Designing a Minibinder for a VCBS Repeat-Containing Protein

An arginine projects from a helix of the target, offering a positive charge at its tip and a long, nonpolar stalk beneath. Around it lie a tryptophan, a leucine and a strand bearing a tyrosine and a glutamate. The target is a VCBS repeat-containing protein from a Cyclobacteriaceae bacterium, possibly a single domain of it.

Target sequence: MKKIFFTYWLLSFGFAFEVNGQDNQWLLQERLPDWAKQILSKHEFENTYLLSEFINPFYLEADFNGDSKMDIAIAIENKSSHKKGFIILHNSTDESFIIGAGKDFGNGGDDFKWMDIWKVQRNLTIHQLVYKANGDIDYSKPVTLKNAAIFIAKSESGSSTIYWDGTTYKWAQTSE

Starting binder, 64 residues: MTAREQKLIDLILELIRIARMKQAVVEHKERNPDPEDAEEDLRTIAYYERELARLEEAIEKVLA

Folding the sequences together gives this model.
Amino acid sequence: MKKIFFTYWLLSFGFAFEVNGQDNQWLLQERLPDWAKQILSKHEFENTYLLSEFINPFYLEADFNGDSKMDIAIAIENKSSHKKGFIILHNSTDESFIIGAGKDFGNGGDDFKWMDIWKVQRNLTIHQLVYKANGDIDYSKPVTLKNAAIFIAKSESGSSTIYWDGTTYKWAQTSE
Amino acid sequence: MTAREQKLIDLILELIRIARMKQAVVEHKERNPDPEDAEEDLRTIAYYERELARLEEAIEKVLA
């Protein structure tokens, strides 16, 4: 109640400081849960990567590894190459996984700047494309995921699901 | 201006920005009767509400 009135008060008075558009890592970190900030600091994240709002939402939250704790996937970029991707943090195990941002992953290459849609894949039944040796689509098979996963896509183009298989993250192409 | 005052201003400006993003989703939900869109809009509103709560906590820490 009190916090809602504070927000409305600022909006109602037309309070308008210009946001200067500079990337501000400490502000982005304040939008993250404390447990995620702690894991990022332990992994020396800032040596190689920056938090990035190249895609909206800035992060996704779900139980990606099936241990009943909320995990997080956060949009990032590589400091030196400026290649886009994301980092997945597991709440219970202190593990982190880099997708893109200078590392090849699945069919996405090493730069995920093409990705303009991402969301939590909550429907555990997906349809994975199966390819012929020549690269043509052969057929589609149902795959049952164990946990919530990450849907990624380029609008009006292809889509994929990135999911935890119990040991590592895997890529399933779901459309072209 | 002090470093503390600048930090507070930066936090308040971000709070306003996120509140405006949330409000846009609230208005989309009110205009759109599709049940699947409404469920996704509620999740997006909840996402922004968590960000606003974290920013408000950060502001409280600066003021303490």

All structures and binding outcomes here are computational estimates, and none has been measured.

The arginine is target R31. At the start, binder E14 on helix 1 and E51 on helix 2 form salt bridges with it. Helix 1 also covers target W26 and L27, while helix 2 runs past target P57, Y59 and E61. Each step alters the working design, the best one so far, and is judged against it.

Step 1. E51Y is expected to hurt binding badly. Binder E51 lies against target R31 and Y59 and pairs with the arginine's charge. With tyrosine in its place, the complex can no longer be modelled reliably. A likely reason is that a bulky, neutral ring cannot stand in for the carboxylate. The glutamate stays.

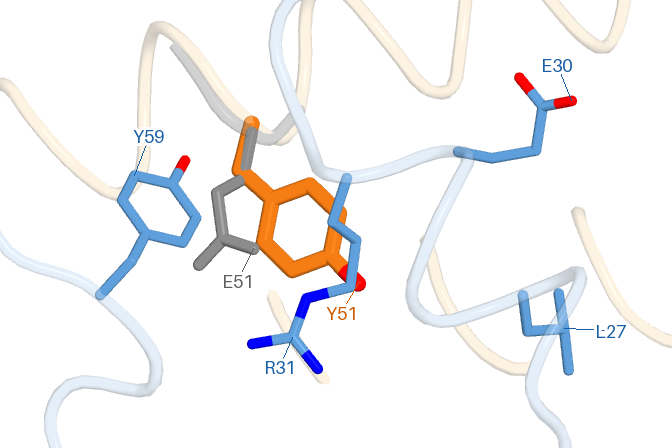
E51Y, laid onto the earlier pose near target R31 and Y59, with the old side chain gray, the new one orange and target residues blue. In every panel, a dashed line is a polar contact in that particular model; only those that persist from model to model count as bonds in the text.

Step 2. A46G, in helix 2, is expected to help. Neither alanine nor glycine holds a contact with the target, but the binder settles into a different position. Glycine usually loosens a helix, which might let neighboring residues adjust, although the contacts do not establish a cause. G46 enters the working design.

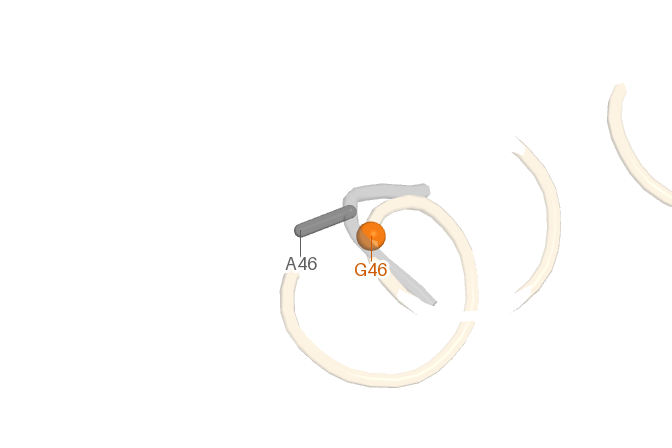
A46G, with no target residue near enough to be drawn.

Step 3. L55F leaves predicted binding about the same. Binder L55 touches target R31, and the larger phenylalanine reaches L27 and E30 as well. As the binder moves, its R54 gains a hydrogen bond to the backbone of target L32, but its E14 loses both contact and salt bridge with R31. The gains and losses may cancel, and leucine is retained.

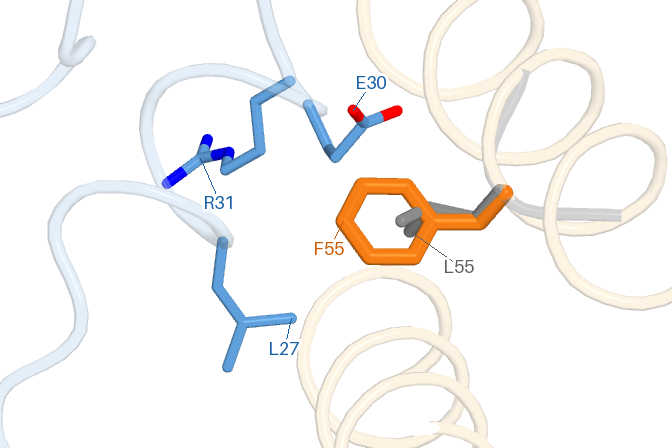
L55F beside target L27, E30 and R31, with the old binder laid onto the new pose.

Step 4. The substitution R54Q should hurt considerably, according to the prediction. Binder R54 rests against target L32 and P33 and makes hydrogen bonds to Y59 and the backbone of R31. Glutamine still touches R31 and L32, but loses those bonds and the contact with P33. It appears to lack the reach and the array of hydrogen-bond donors that suit this spot, so R54 remains.

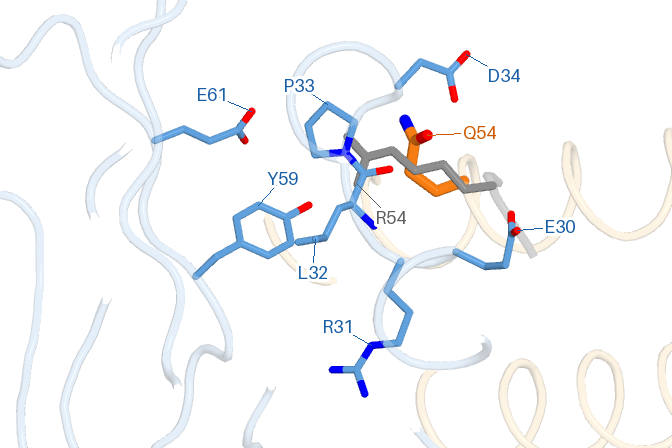
R54Q among target R31, L32, P33 and Y59.

Step 5. Together, L11Q and E40D are expected to hurt severely. Binder L11 lies on target W26 and L27, and binder E40 meets target K119. The variant yields no dependable model of the complex. Glutamine brings a polar amide to a hydrophobic patch, and aspartate shortens the reach toward the lysine. Either could be responsible, and neither is kept.

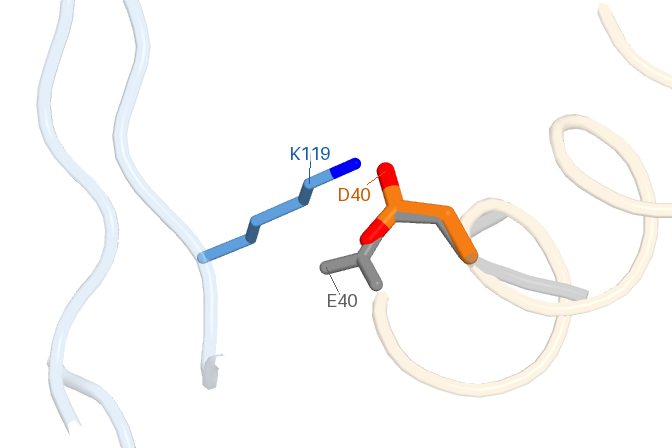
E40D near target K119, laid onto the earlier pose.

Step 6. For Y47F, the expectation is that it hurts a great deal. In the working design, binder Y47 spans target P57, Y59, L60 and E61 and makes a hydrogen bond to the E61 backbone. Phenylalanine, which lacks only the hydroxyl, keeps just P57 and Y59, and the binder is displaced. In this particular arrangement, the hydroxyl may be what holds a large ring in place. Tyrosine is retained.

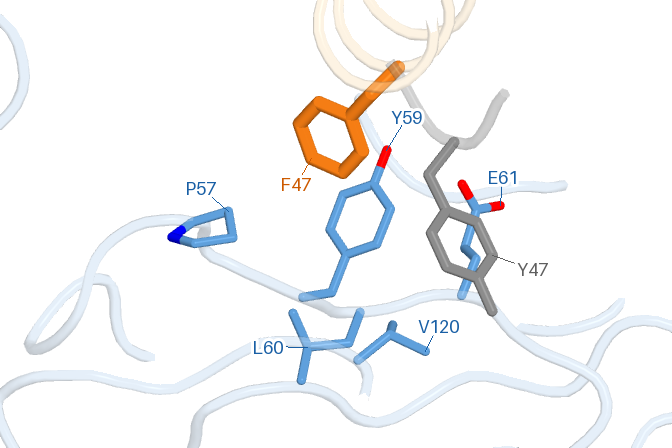
Y47F beside target P57, Y59, L60 and E61.

Step 7. E51F is expected to hurt. Phenylalanine touches target R31, F58 and Y59, but cannot reproduce the glutamate's salt bridge to R31 or its hydrogen bond to Y59. The binder repositions, bringing its R54 against R31 while its E14 loses close packing there. Both aromatic replacements at position 51 fare poorly, which suggests that the charge pair is worth more than added nonpolar surface. E51 stays.

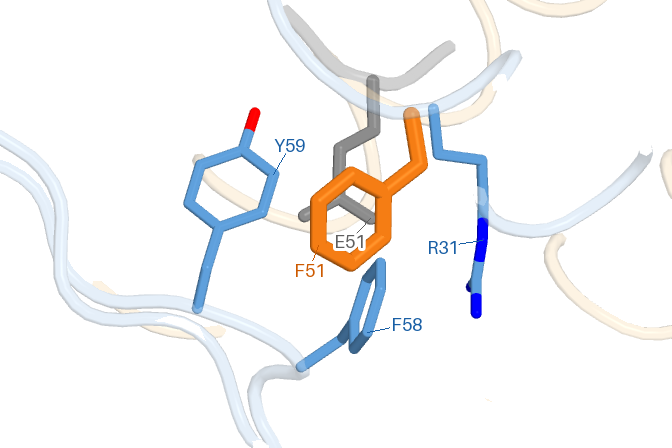
E51F with target R31, F58 and Y59.

Step 8. The pair R17F and R43M is predicted to hurt heavily. Each binder arginine sits near a like charge, R17 by target R31 and R43 by target R122, so neutral replacements might seem attractive. However, R17 also forms a salt bridge with target E53, which phenylalanine cannot make. No trustworthy placement emerges for the variant, so the damage cannot be traced to either substitution. Both are discarded.

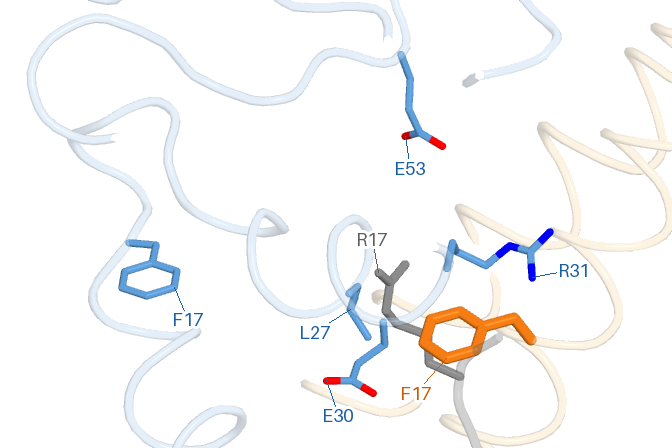
Binder substitution R17F near target F17, R31 and E53.

Step 9. The pair L11A and R43Y is expected to help. Alanine only grazes target W26 and L27, and binder D10 loses them as the binder moves. Meanwhile, Y43 removes a positive charge from beside target R122, lies against V120 and makes a hydrogen bond to the E61 backbone. Binder E39 gains a salt bridge with R122, and binder R54 closes against R31. The new contacts around position 43 offer a plausible explanation, but neither substitution is tested alone. Both join G46 in the working design.

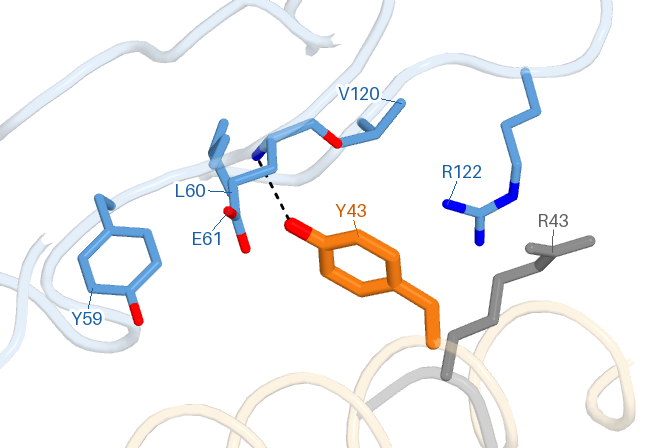
R43Y beside target E61, V120 and R122, with the old binder laid onto the new pose.

Step 10. Combining L13R with Y47E is expected to hurt. Binder position 13 has no lasting contact with the target before or after. Binder Y47, which now bonds to the backbone of target F58 and lies on P57 and Y59, gives way to a glutamate close to the similarly charged target E61. Binder E51 gains a hydrogen bond to Y59, but E39 loses R122 and Y43 loses its backbone bond. Repulsion and lost packing at position 47 are likely contributors, though R13 may also matter. The pair is dropped.

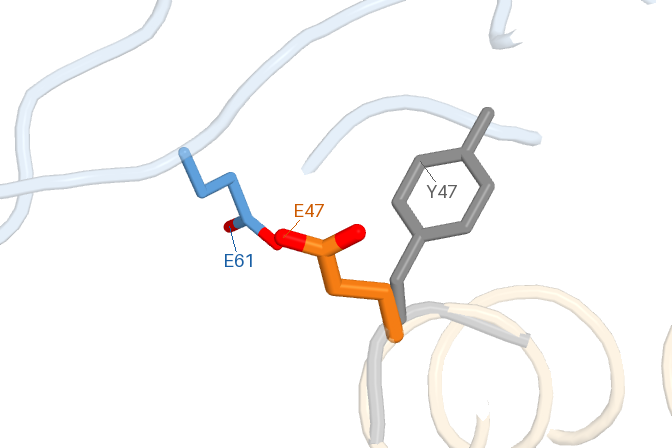
Y47E near target E61, with the old binder laid onto the new pose.

Step 11. E56R makes no appreciable difference to expected binding. Binder E56 pairs with target K3 in the starting model, but that contact is absent from the working design, and arginine establishes none of its own. The charge reversal is probably tolerated because the position is no longer engaged. E56 is left in place.

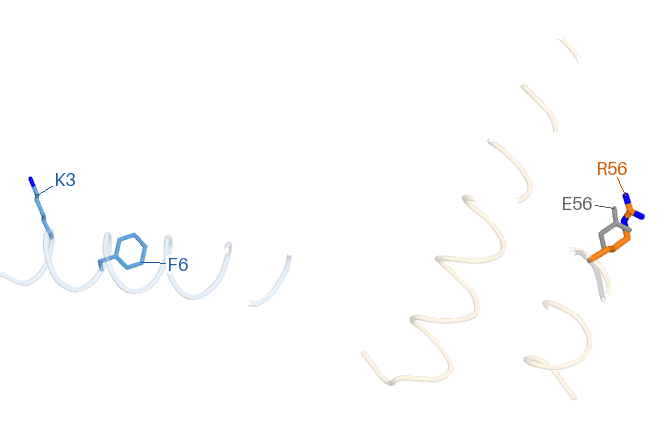
E56R in the vicinity of target K3 and F6.

Step 12. With Y47W, the prediction is that the substitution hurts. Tryptophan covers target P57, F58 and Y59, and its backbone hydrogen bond goes to Y59 instead of F58. The binder adjusts, so that its E51 gains a hydrogen bond to Y59 while its E39 loses the salt bridge to R122. The larger ring may disturb the seating of helix 2 more than its extra contact repays, and it is not adopted.

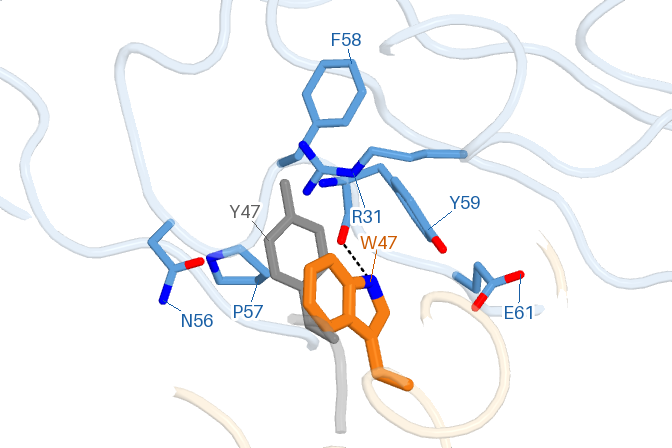
W47 of the Y47W variant against target P57, F58 and Y59.

Step 13. Y47I is expected to help. Isoleucine keeps the contacts with target P57 and Y59 but gives up the backbone hydrogen bond. In the altered pose, binder I18 reaches target R31, while the salt bridges from binder E39 to R122 and from binder R54 to E61 disappear. A compact, branched side chain may simply seat better than a ring, though the contacts alone do not explain the gain. Phenylalanine in step 6 touches the same residues with the opposite result, but in a design that still has R43 and L11, so context may matter as well as shape. I47 is carried forward.

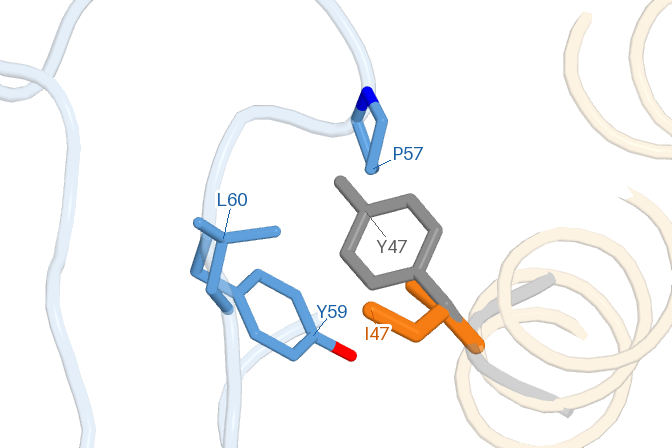
Y47I beside target P57, Y59 and L60, with the old binder laid onto the new pose.

Step 14. R20M is expected neither to help nor to hurt. At this helix 1 position of the binder, neither arginine nor methionine engages the target consistently. Exchanging a charge for a nonpolar chain presumably matters little without a partner, and R20 remains.

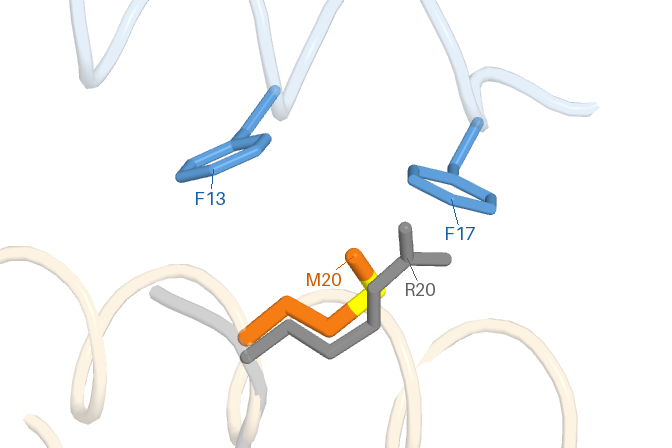
R20M in the vicinity of target F13 and F17.

Step 15. K7E and A58E, made together, are expected to hurt sharply. Binder K7 lies against target W26, and binder A58 against target E30. With both replaced, the model gives no credible bound arrangement. A glutamate at 58 could repel E30, and one at 7 would suit the electron-rich tryptophan ring less well than lysine does. Their separate effects are unknown, and both are rejected.

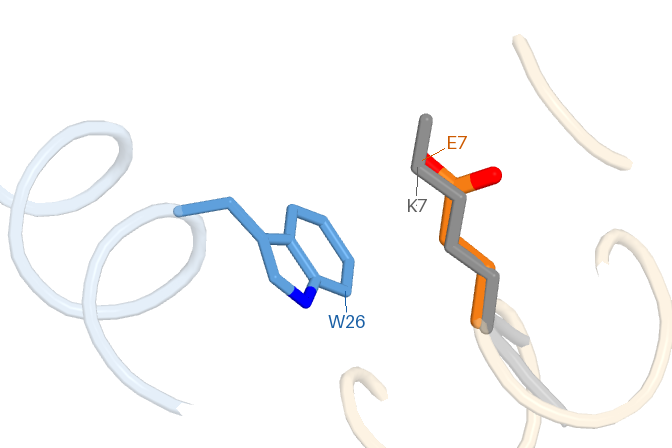
K7E near target W26, laid onto the earlier pose.

Step 16. Y48P is likely to hurt greatly, by the computed estimate. Binder Y48 only brushes target N56 and P57, yet the proline variant cannot be placed on the target with any certainty. Proline lacks a backbone NH and tends to kink a helix, so it probably distorts the stretch that presents binder I47, E51 and R54. Y48 is kept.

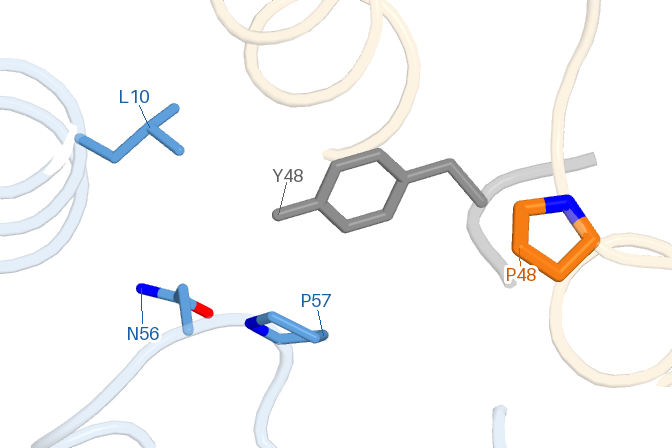
Y48P near target N56 and P57, laid onto the earlier pose.

Step 17. Expected binding is essentially unchanged by D37Q. Neither aspartate nor glutamine at this helix 2 position of the binder maintains contact with the target, which probably explains why removing the charge has so little effect. D37 stays.

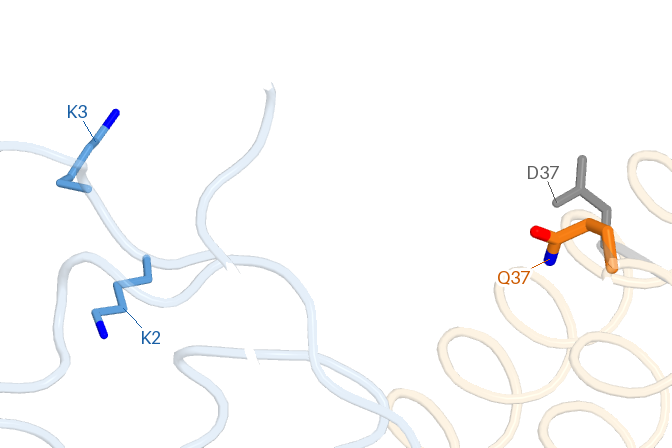
D37Q in the vicinity of target K2 and K3.

The best design overall is the one from step 13, carrying L11A, R43Y, A46G and Y47I. It is predicted to bind far better than the starting design, and its interface is modelled with confidence.

Final binder: MTAREQKLIDAILELIRIARMKQAVVEHKERNPDPEDAEEDLYTIGIYERELARLEEAIEKVLA

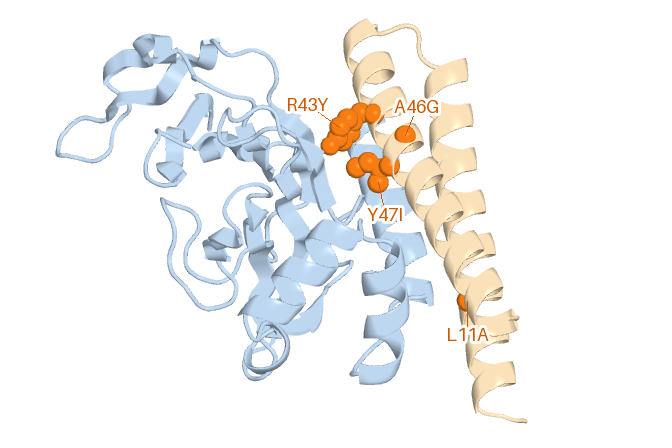
The final complex, with the target pale blue, the binder pale orange and the side chains that differ from the start as orange spheres.

Against this target, the predictions favor a binder that surrounds R31. Binder glutamates at 14 and 51 pair with its charge, while I18 and L55 lie against it. Arginine at binder position 54 reaches the R31 backbone and target Y59. Position 51, tested with aromatic replacements, and position 54, tested with glutamine, give the most direct evidence for keeping these charged side chains.

Along the neighboring loop and strands, the predictions favor a compact hydrophobic residue at binder position 47, over target P57 and Y59. Tyrosine at 43 meets target V120, R122 and the E61 backbone, though its benefit is seen only together with alanine at 11. Glycine at 46 is favored for reasons that remain unclear. In the final model, binder K7 on target W26, R17 with E53, R50 with E61 and A58 by E30 support these contacts, although none is tested alone.

The predictions argue against aromatic rings at binder position 51, glutamine at 54, phenylalanine or tryptophan at 47 and proline within helix 2. Acidic side chains facing target E30 or E61 are also suspect, on the weaker evidence of paired substitutions. Binder positions 20, 37 and 56 accept the changes tried, with no predicted gain.